The starting design is a helical minibinder of 63 residues, directed at a GST C-terminal domain-containing protein from Pichia.

Target sequence: MTFGTLYYHPDYARSNWLVALGDYLGLTIEGKVAADSTEFPESFPLKRTPAFISSDGFKLTESLAIAFYIVNSSSKPEIAGKTVQEQANNWRWYSYLTSDMVNHVGSIYFAKTEEEKASAVETMNKNLEYIDNRLSDFKFLVGDTILVCDIFARSYFRMLQHFKVDFSNYKNIENYVSVVAKHPIFSETKHE

Starting binder sequence: SDEEAAVIRGGLLKFFKDHPDAAEFMGVTLDDIEKMDLDQLENLFIETFGDRVLRKHLRSELQ

This is the structural model for those sequences.
Amino acid sequence: MTFGTLYYHPDYARSNWLVALGDYLGLTIEGKVAADSTEFPESFPLKRTPAFISSDGFKLTESLAIAFYIVNSSSKPEIAGKTVQEQANNWRWYSYLTSDMVNHVGSIYFAKTEEEKASAVETMNKNLEYIDNRLSDFKFLVGDTILVCDIFARSYFRMLQHFKVDFSNYKNIENYVSVVAKHPIFSETKHE
Amino acid sequence: SDEEAAVIRGGLLKFFKDHPDAAEFMGVTLDDIEKMDLDQLENLFIETFGDRVLRKHLRSELQ
């Protein structure tokens, strides 16, 4: 019995984390590779991943909305915060990562001049400094407990590591990523 | 248009061929990528680097 189907592109951290989130919360989600699934473009006209269909036919797009739905359909919605303020901060940091930070690697990678590259790196460093300063006052992005936004943040920083983007000057981020990476949701068995 | 789509697809194929670490990050082989249509390649790019970077890259390819 499945909670629903997630259409995604598999990687080791980024696109399958929503399946792992479901598993951690006791909701079985079937992951399907979007490129291999002929029904995907018929069901989702914008043809963007991640995309989700519940077992009863409820369709969602946008990774934030899908995470919200999984969390609040589970018996442990507190993984996105216990109070309204904690929940607001959880989704604020998730949104910040997906809206303000997702383009950094590509902006550096596709820079055509040294000036353009320097500008992209400067923009990334302003955002990294903002997060590093936050983590000087809080153990995790919201408080003392790993929330959904922290689980997603680890995926963002794995992207930086994979593309060899250096953030080693940000010691609070480095420690944070290493601590979050030990969360049970990231067990090797859930990646498969 | 069909001609513009072919140019954009060719540019995206060249990109992933020139940057195999992007394909590795997404868990796809270059053989998989060569079989993808434009919509699949755009989605792969967007999921990797974001929509803003795709739009900027496409503008460059059309000039």
């Amino acid at each position: 019995m499945t909670f629903g189907t997630l259409y995604y592109h598999p990687d080791y951290a980024r696109s399958n984390w929503l399946v792992a989130l479901g598993d951690y919360l006791g909701l079985t989600i079937e992951g399907k590779v979007a490129a291999d699934s002929t029904e995907f473009p018929e069901s989702f006209p914008l043809k963007r991943t991640p995309a989700f269909i519940s077992s009863d036919g409820f369709k969602l797009t946008e990774s934030l909305a899908i995470a919200f739905y999984i969390v609040n359909s589970s018996s442990k919605p507190e993984i996105a915060g216990k109070t309204v303020q904690e929940q607001a901060n959880n989704w604020r940091w998730y949104s910040y990562l997906t809206s303000d930070m997702v383009n950094h690697v590509g902006s550096i990678y596709f820079a055509k001049t040294e000036e353009e590259k320097a500008s992209a790196v400067e923009t990334m460093n302003k955002n990294l400094e903002y997060i590093d300063n936050r983590l000087s006052d809080f153990k995790f992005l919201v408080g003392d407990t790993i929330l959904v936004c922290d689980i997603f943040a680890r995926s963002y920083f794995r992207m930086l590591q994979h593309f060899k983007v250096d953030f080693s000057n940000y010691k609070n981020i480095e420690n944070y990523v290493s601590v979050v990476a030990k969360h049970p949701i990231f067990s090797e068995t859930k990646h498969e | 248009s069909d001609e513009e789509a072919a140019v954009i697809r060719g540019g995206l194929l060249k990109f992933f061929k020139d940057h195999p670490d992007a394909a590795e990050f997404m868990g796809v082989t270059l053989d998989d990528i060569e079989k993808m249509d434009l919509d699949q390649l755009e989605n792969l790019f967007i999921e990797t680097f974001g929509d803003r970077v795709l739009r900027k890259h496409l503008r460059s390819e059309l000039q």

All structures and changes in binding described here are predictions, not measurements.

The binder's F49, on helix 4, lies against a largely nonpolar surface formed by the target's V105, G106, F110, M159 and F163. Binder F15, F45 and V53 also touch F110, while helix 2 rests against the target's H162 and F163. In a more polar region, binder D39 forms a salt bridge with target K47, and binder N43 and E47 hydrogen-bond to target T49.

## Variant 1: L44A and E47M

The L44A/E47M variant is predicted to underperform the starting design, the first incumbent, in binding the target. Both positions are on helix 4. Alanine still reaches the target's H9, but methionine cannot keep glutamate's side-chain hydrogen bond to the target's T49. Binder Q40 also loses its hydrogen bond to the backbone of target A35. These polar losses may explain the decline, and neither mutation is kept.

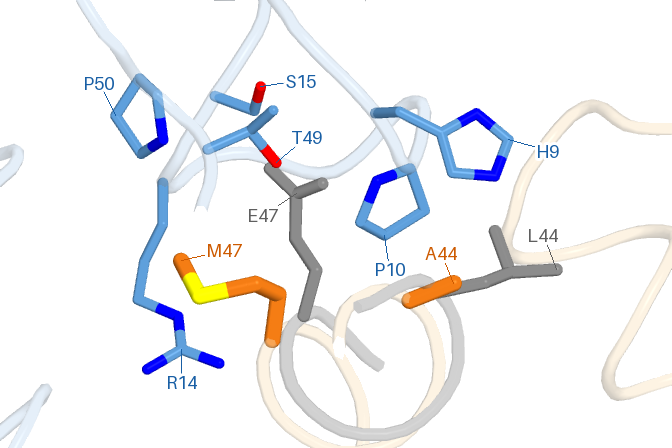
E47M and L44A beside target H9, R14 and T49, with old side chains gray, new ones orange and target residues blue. These views use one predicted model apiece and draw its polar contacts as dashes; the text counts only contacts that most of the models share.

## Variant 2: F45L and F49Y

Set against the incumbent, the F45L/F49Y variant is a far weaker binder in the model. No reliable bound arrangement emerges. Both phenylalanines, on helix 4, had touched the target's F110. Leucine removes one ring, and tyrosine brings a hydroxyl to a nonpolar patch where it may find no partner. Both mutations are discarded.

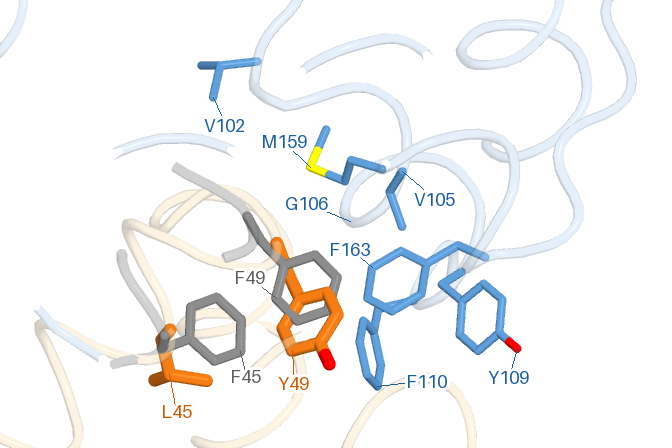
F49Y and F45L with target V105, G106, F110, M159 and F163.

## Variant 3: D21E and I46V

The D21E and I46V substitutions together enhance predicted affinity. On helix 2, the longer glutamate preserves aspartate's hydrogen bonds to the target's Y109 and H162. On helix 4, the smaller valine still meets the target's R48. Binder S60 loses a hydrogen bond to target K112, so the contacts do not explain the gain. This variant becomes the incumbent.

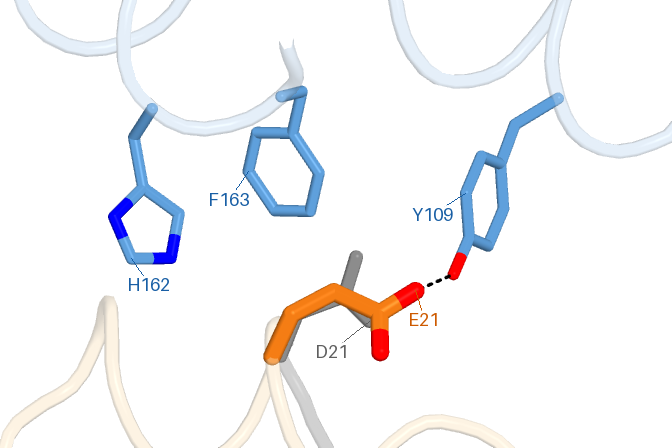
D21E with target Y109, H162 and F163.

## Variant 4: F45R and F49S

Consider F45R with F49S: the pair is expected to hurt binding badly. The model cannot place the binder with confidence. Arginine puts a charge where a ring met the target's F110, and serine is too small and polar to cover the surface beneath binder F49. Lost hydrophobic burial is the likely cause, and the incumbent stays.

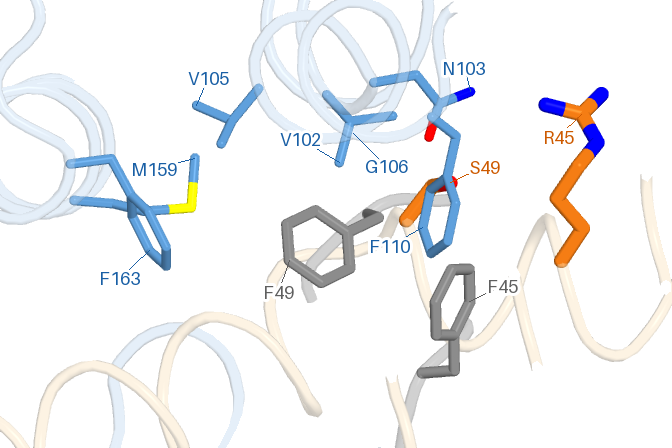
F49S and F45R with target V105, G106, F110, M159 and F163.

## Variant 5: F25H and D51E

Should F25H and D51E be made, recognition of the target is predicted to improve. On helix 2, histidine keeps phenylalanine's contacts with the target's M159 and H162 but gives up Y12 and F163. On helix 5, aspartate had only grazed the target's R48, whereas glutamate, longer by a methylene, forms a salt bridge with it. That bridge may contribute, though neither mutation is tested alone. Both are carried forward.

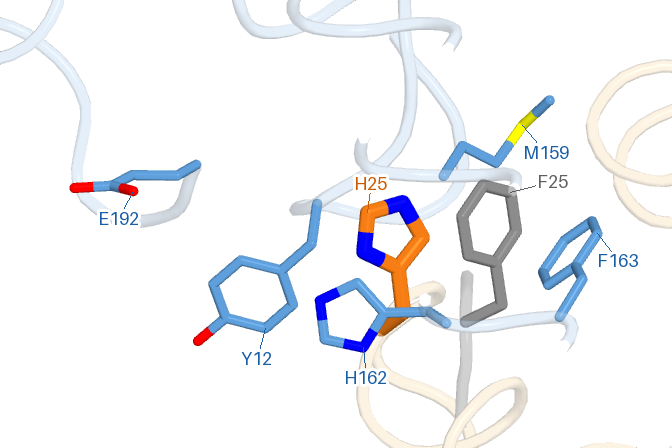
F25H with target Y12, M159, H162 and F163.

## Variant 6: H19Y and T48A

By calculation, H19Y with T48A appears to boost binding. In the loop after helix 1, tyrosine lies against the target's Y109 and K164, as histidine did. On helix 4, alanine retains threonine's contact with target F163. The new contacts arise elsewhere: binder K14 and D18 reach Y109, and binder A22 makes a backbone hydrogen bond with target H162. A closer fit along this edge may account for the gain, and the variant becomes the incumbent.

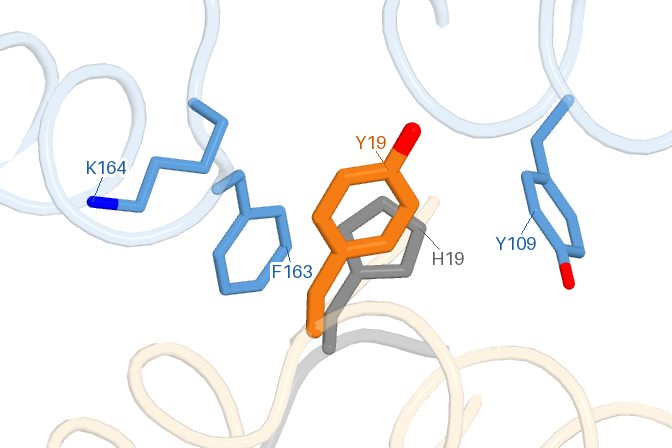
H19Y with target Y109, F163 and K164.

## Variant 7: R52D and R55E

In computed binding, the R52D/R55E variant falls far short of the incumbent. No trustworthy complex is found. On helix 5, R52 had leaned on the target's N103, and R55 sat near the like-charged target R48. Reversing the latter charge looks attractive, but the double reversal crowds acids around binder E51 and may disturb the helix. Both arginines stay.

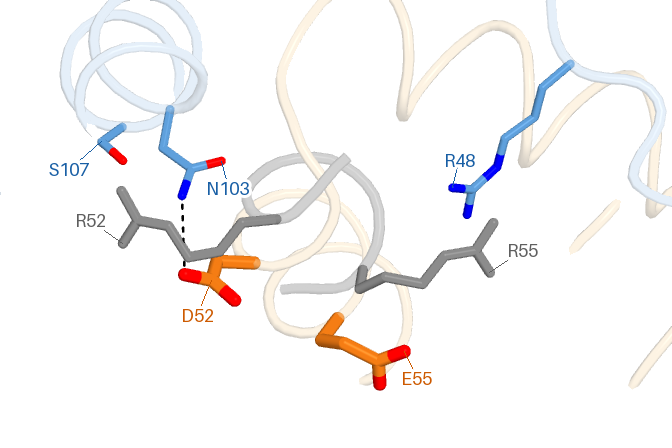
R52D and R55E with target R48, N103 and S107.

## Variant 8: A22H and F49L

Compared with the incumbent, the A22H/F49L variant is predicted to be a much weaker binder. Its placement on the target is uncertain. Histidine adds bulk where A22 approaches the target's H162 and F163. Leucine is hydrophobic, but may not reproduce the flat face that F49 presents to the target's V105, G106 and F110. Neither is retained.

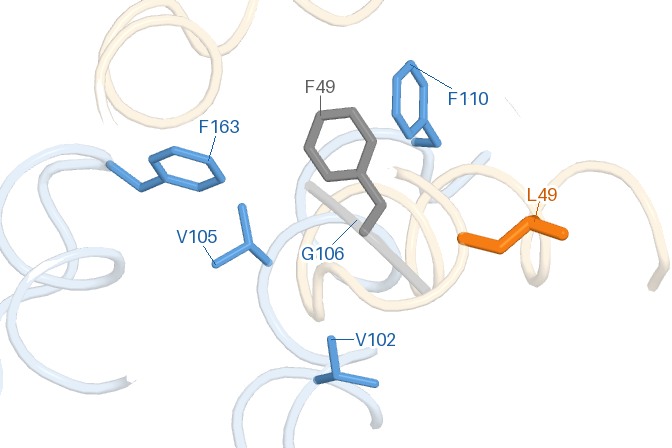
F49L with target V105, G106 and F110, the variant laid onto the earlier design's pose.

## Variant 9: Y19L and R52Y

The Y19L and R52Y substitutions sharply reduce modelled affinity. Leucine keeps tyrosine's contact with the target's Y109 but loses K164, while the new tyrosine at 52 still touches target N103. The binder shifts, separating its K14 from Y109 and its F15 from target V105. This loosening of helix 1 may be the cost, and the incumbent stands.

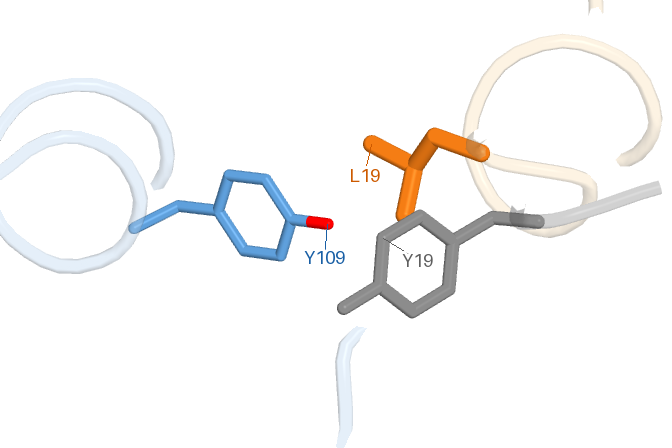
Y19L with target Y109, the old binder laid onto the new pose.

## Variant 10: F15H and V53A

Take F15H with V53A: the pair is predicted to hurt binding severely. On helix 1, F15 had spanned the target's V105, Y109 and F163. Histidine touches Y109 and F110 and hydrogen-bonds to the Y109 backbone, but leaves V105 and F163. On helix 5, alanine keeps target G106 and loses N103. Binder K14 and D18 also lose their hydrogen bonds to Y109. The new bond seems poor compensation, and both mutations are dropped.

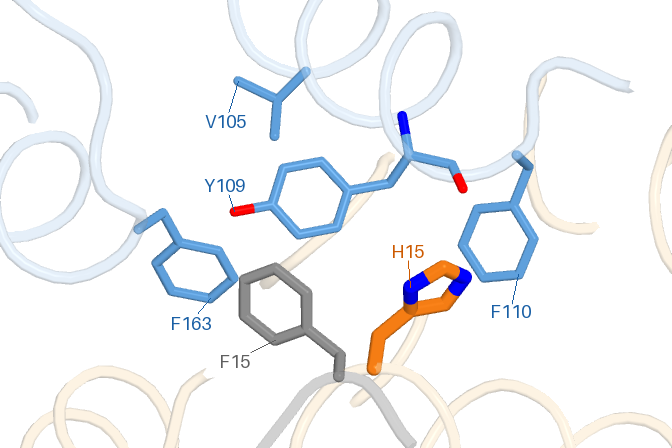
F15H with target V105, Y109, F110 and F163.

## Variant 11: F15R and M26E

If F15R and M26E are made, recognition is expected to deteriorate greatly. The calculation yields no convincing complex. Both original side chains touched the target's F163, and charged replacements would probably pay heavily to shed water there. The incumbent is unchanged.

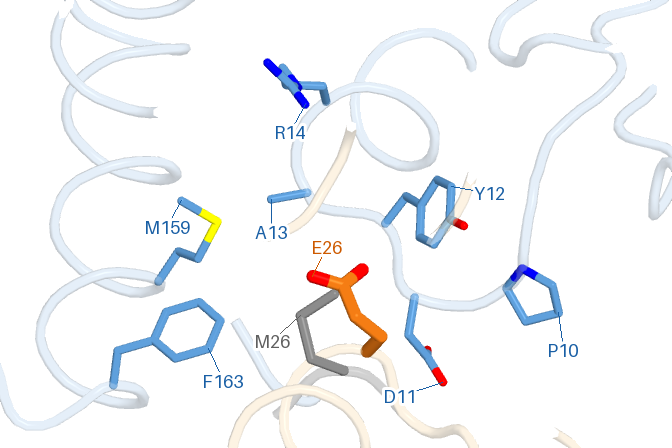
M26E with target Y12, R14, M159 and F163.

## Variant 12: F15V and E21W

In the model, F15V with E21W appears to compromise binding. Valine touches the target's Y109 and F110 but, like histidine, misses V105 and F163. Tryptophan lies against the target's F163 and K164, at the cost of the salt bridge that E21 makes with K164 in the incumbent. Binder A22 also loses its backbone bond to target H162. The added ring apparently cannot offset these losses, so neither mutation is kept.

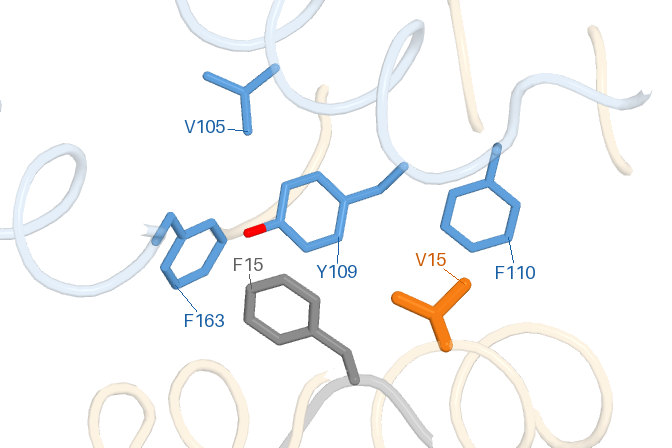
F15V with target V105, Y109, F110 and F163.

## Variant 13: N43D and F49A

The N43D/F49A variant's predicted binding is far below the incumbent's. No dependable binding mode appears. On helix 4, N43 had hydrogen-bonded to the target's T49 and the backbone of its K47, and aspartate lacks the amide donor. Alanine removes the ring at 49. Either loss could be responsible, and both original residues stay.

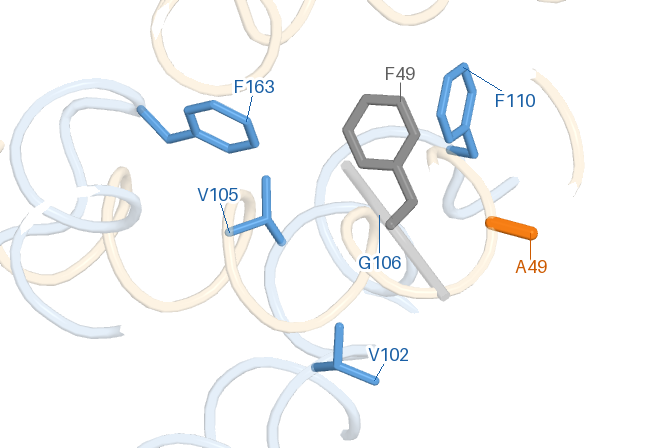
F49A with target V105, G106 and F110, the variant laid onto the earlier design's pose.

## Variant 14: A22Y and E51Q

Set against the incumbent, the A22Y/E51Q variant is a roughly equivalent binder in the model. Tyrosine spreads across the target's V105, M159, H162 and F163, though alanine's backbone bond to H162 disappears. Glutamine forfeits the salt bridge with target R48. Gains and losses may cancel, and the incumbent remains. Position 22 can evidently house a ring, which points suspicion toward F49L in variant 8.

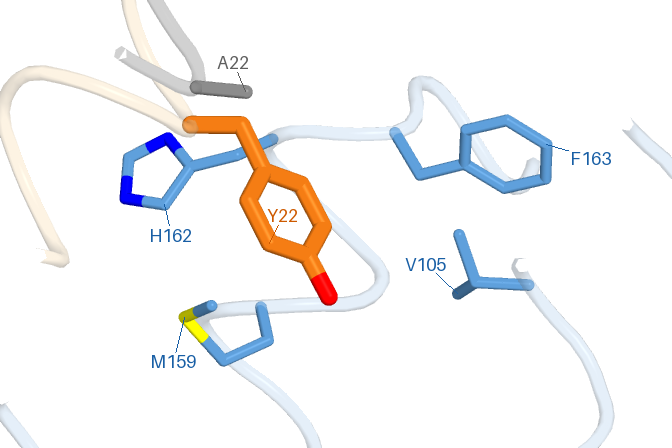
A22Y with target V105, M159, H162 and F163.

## Variant 15: E21S and E47L

Together, E21S and E47L are about neutral for predicted affinity. Serine trades the salt bridge with target K164 for a hydrogen bond to target H162. Binder E47 only brushes the target in the incumbent, whereas leucine meets its H9 and Y12. Meanwhile binder Q40 and N43 lose touch with H9. The exchanges seem to balance, and neither is adopted.

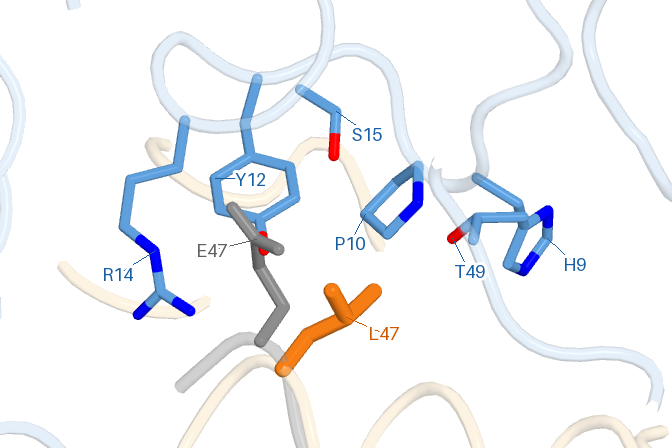
E47L with target H9, Y12, R14 and T49.

## What the target asks of a binder

The best design is variant 6, which carries H19Y, D21E, F25H, I46V, T48A and D51E. It is predicted to bind far better than the start, with a confidently modelled interface.

Final binder sequence: SDEEAAVIRGGLLKFFKDYPEAAEHMGVTLDDIEKMDLDQLENLFVEAFGERVLRKHLRSELQ

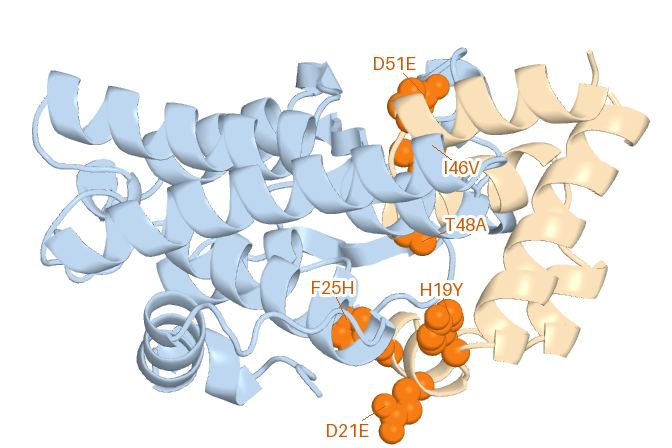
The final complex, with the target pale blue, the binder pale orange and side chains that differ from the start as orange spheres.

The predictions favor phenylalanine at binder positions 15 and 49, covering the target's V105, G106, Y109, F110 and F163. Every variant replacing either fares worse, although each also carries a second mutation. Binder F45 and M26 extend this nonpolar contact, and Y19 suits the edge by the target's Y109 and K164.

Around that core, the favored binder residues are polar: N43 bonding to target T49, H25 to target H162, and acids at 21, 39 and 51 facing the target's K164, K47 and R48. Positions 21, 22, 47 and 51 tolerate some paired exchanges. The predictions argue against smaller, polar or charged replacements for the central phenylalanines, and against making binder R52 and R55 both acidic.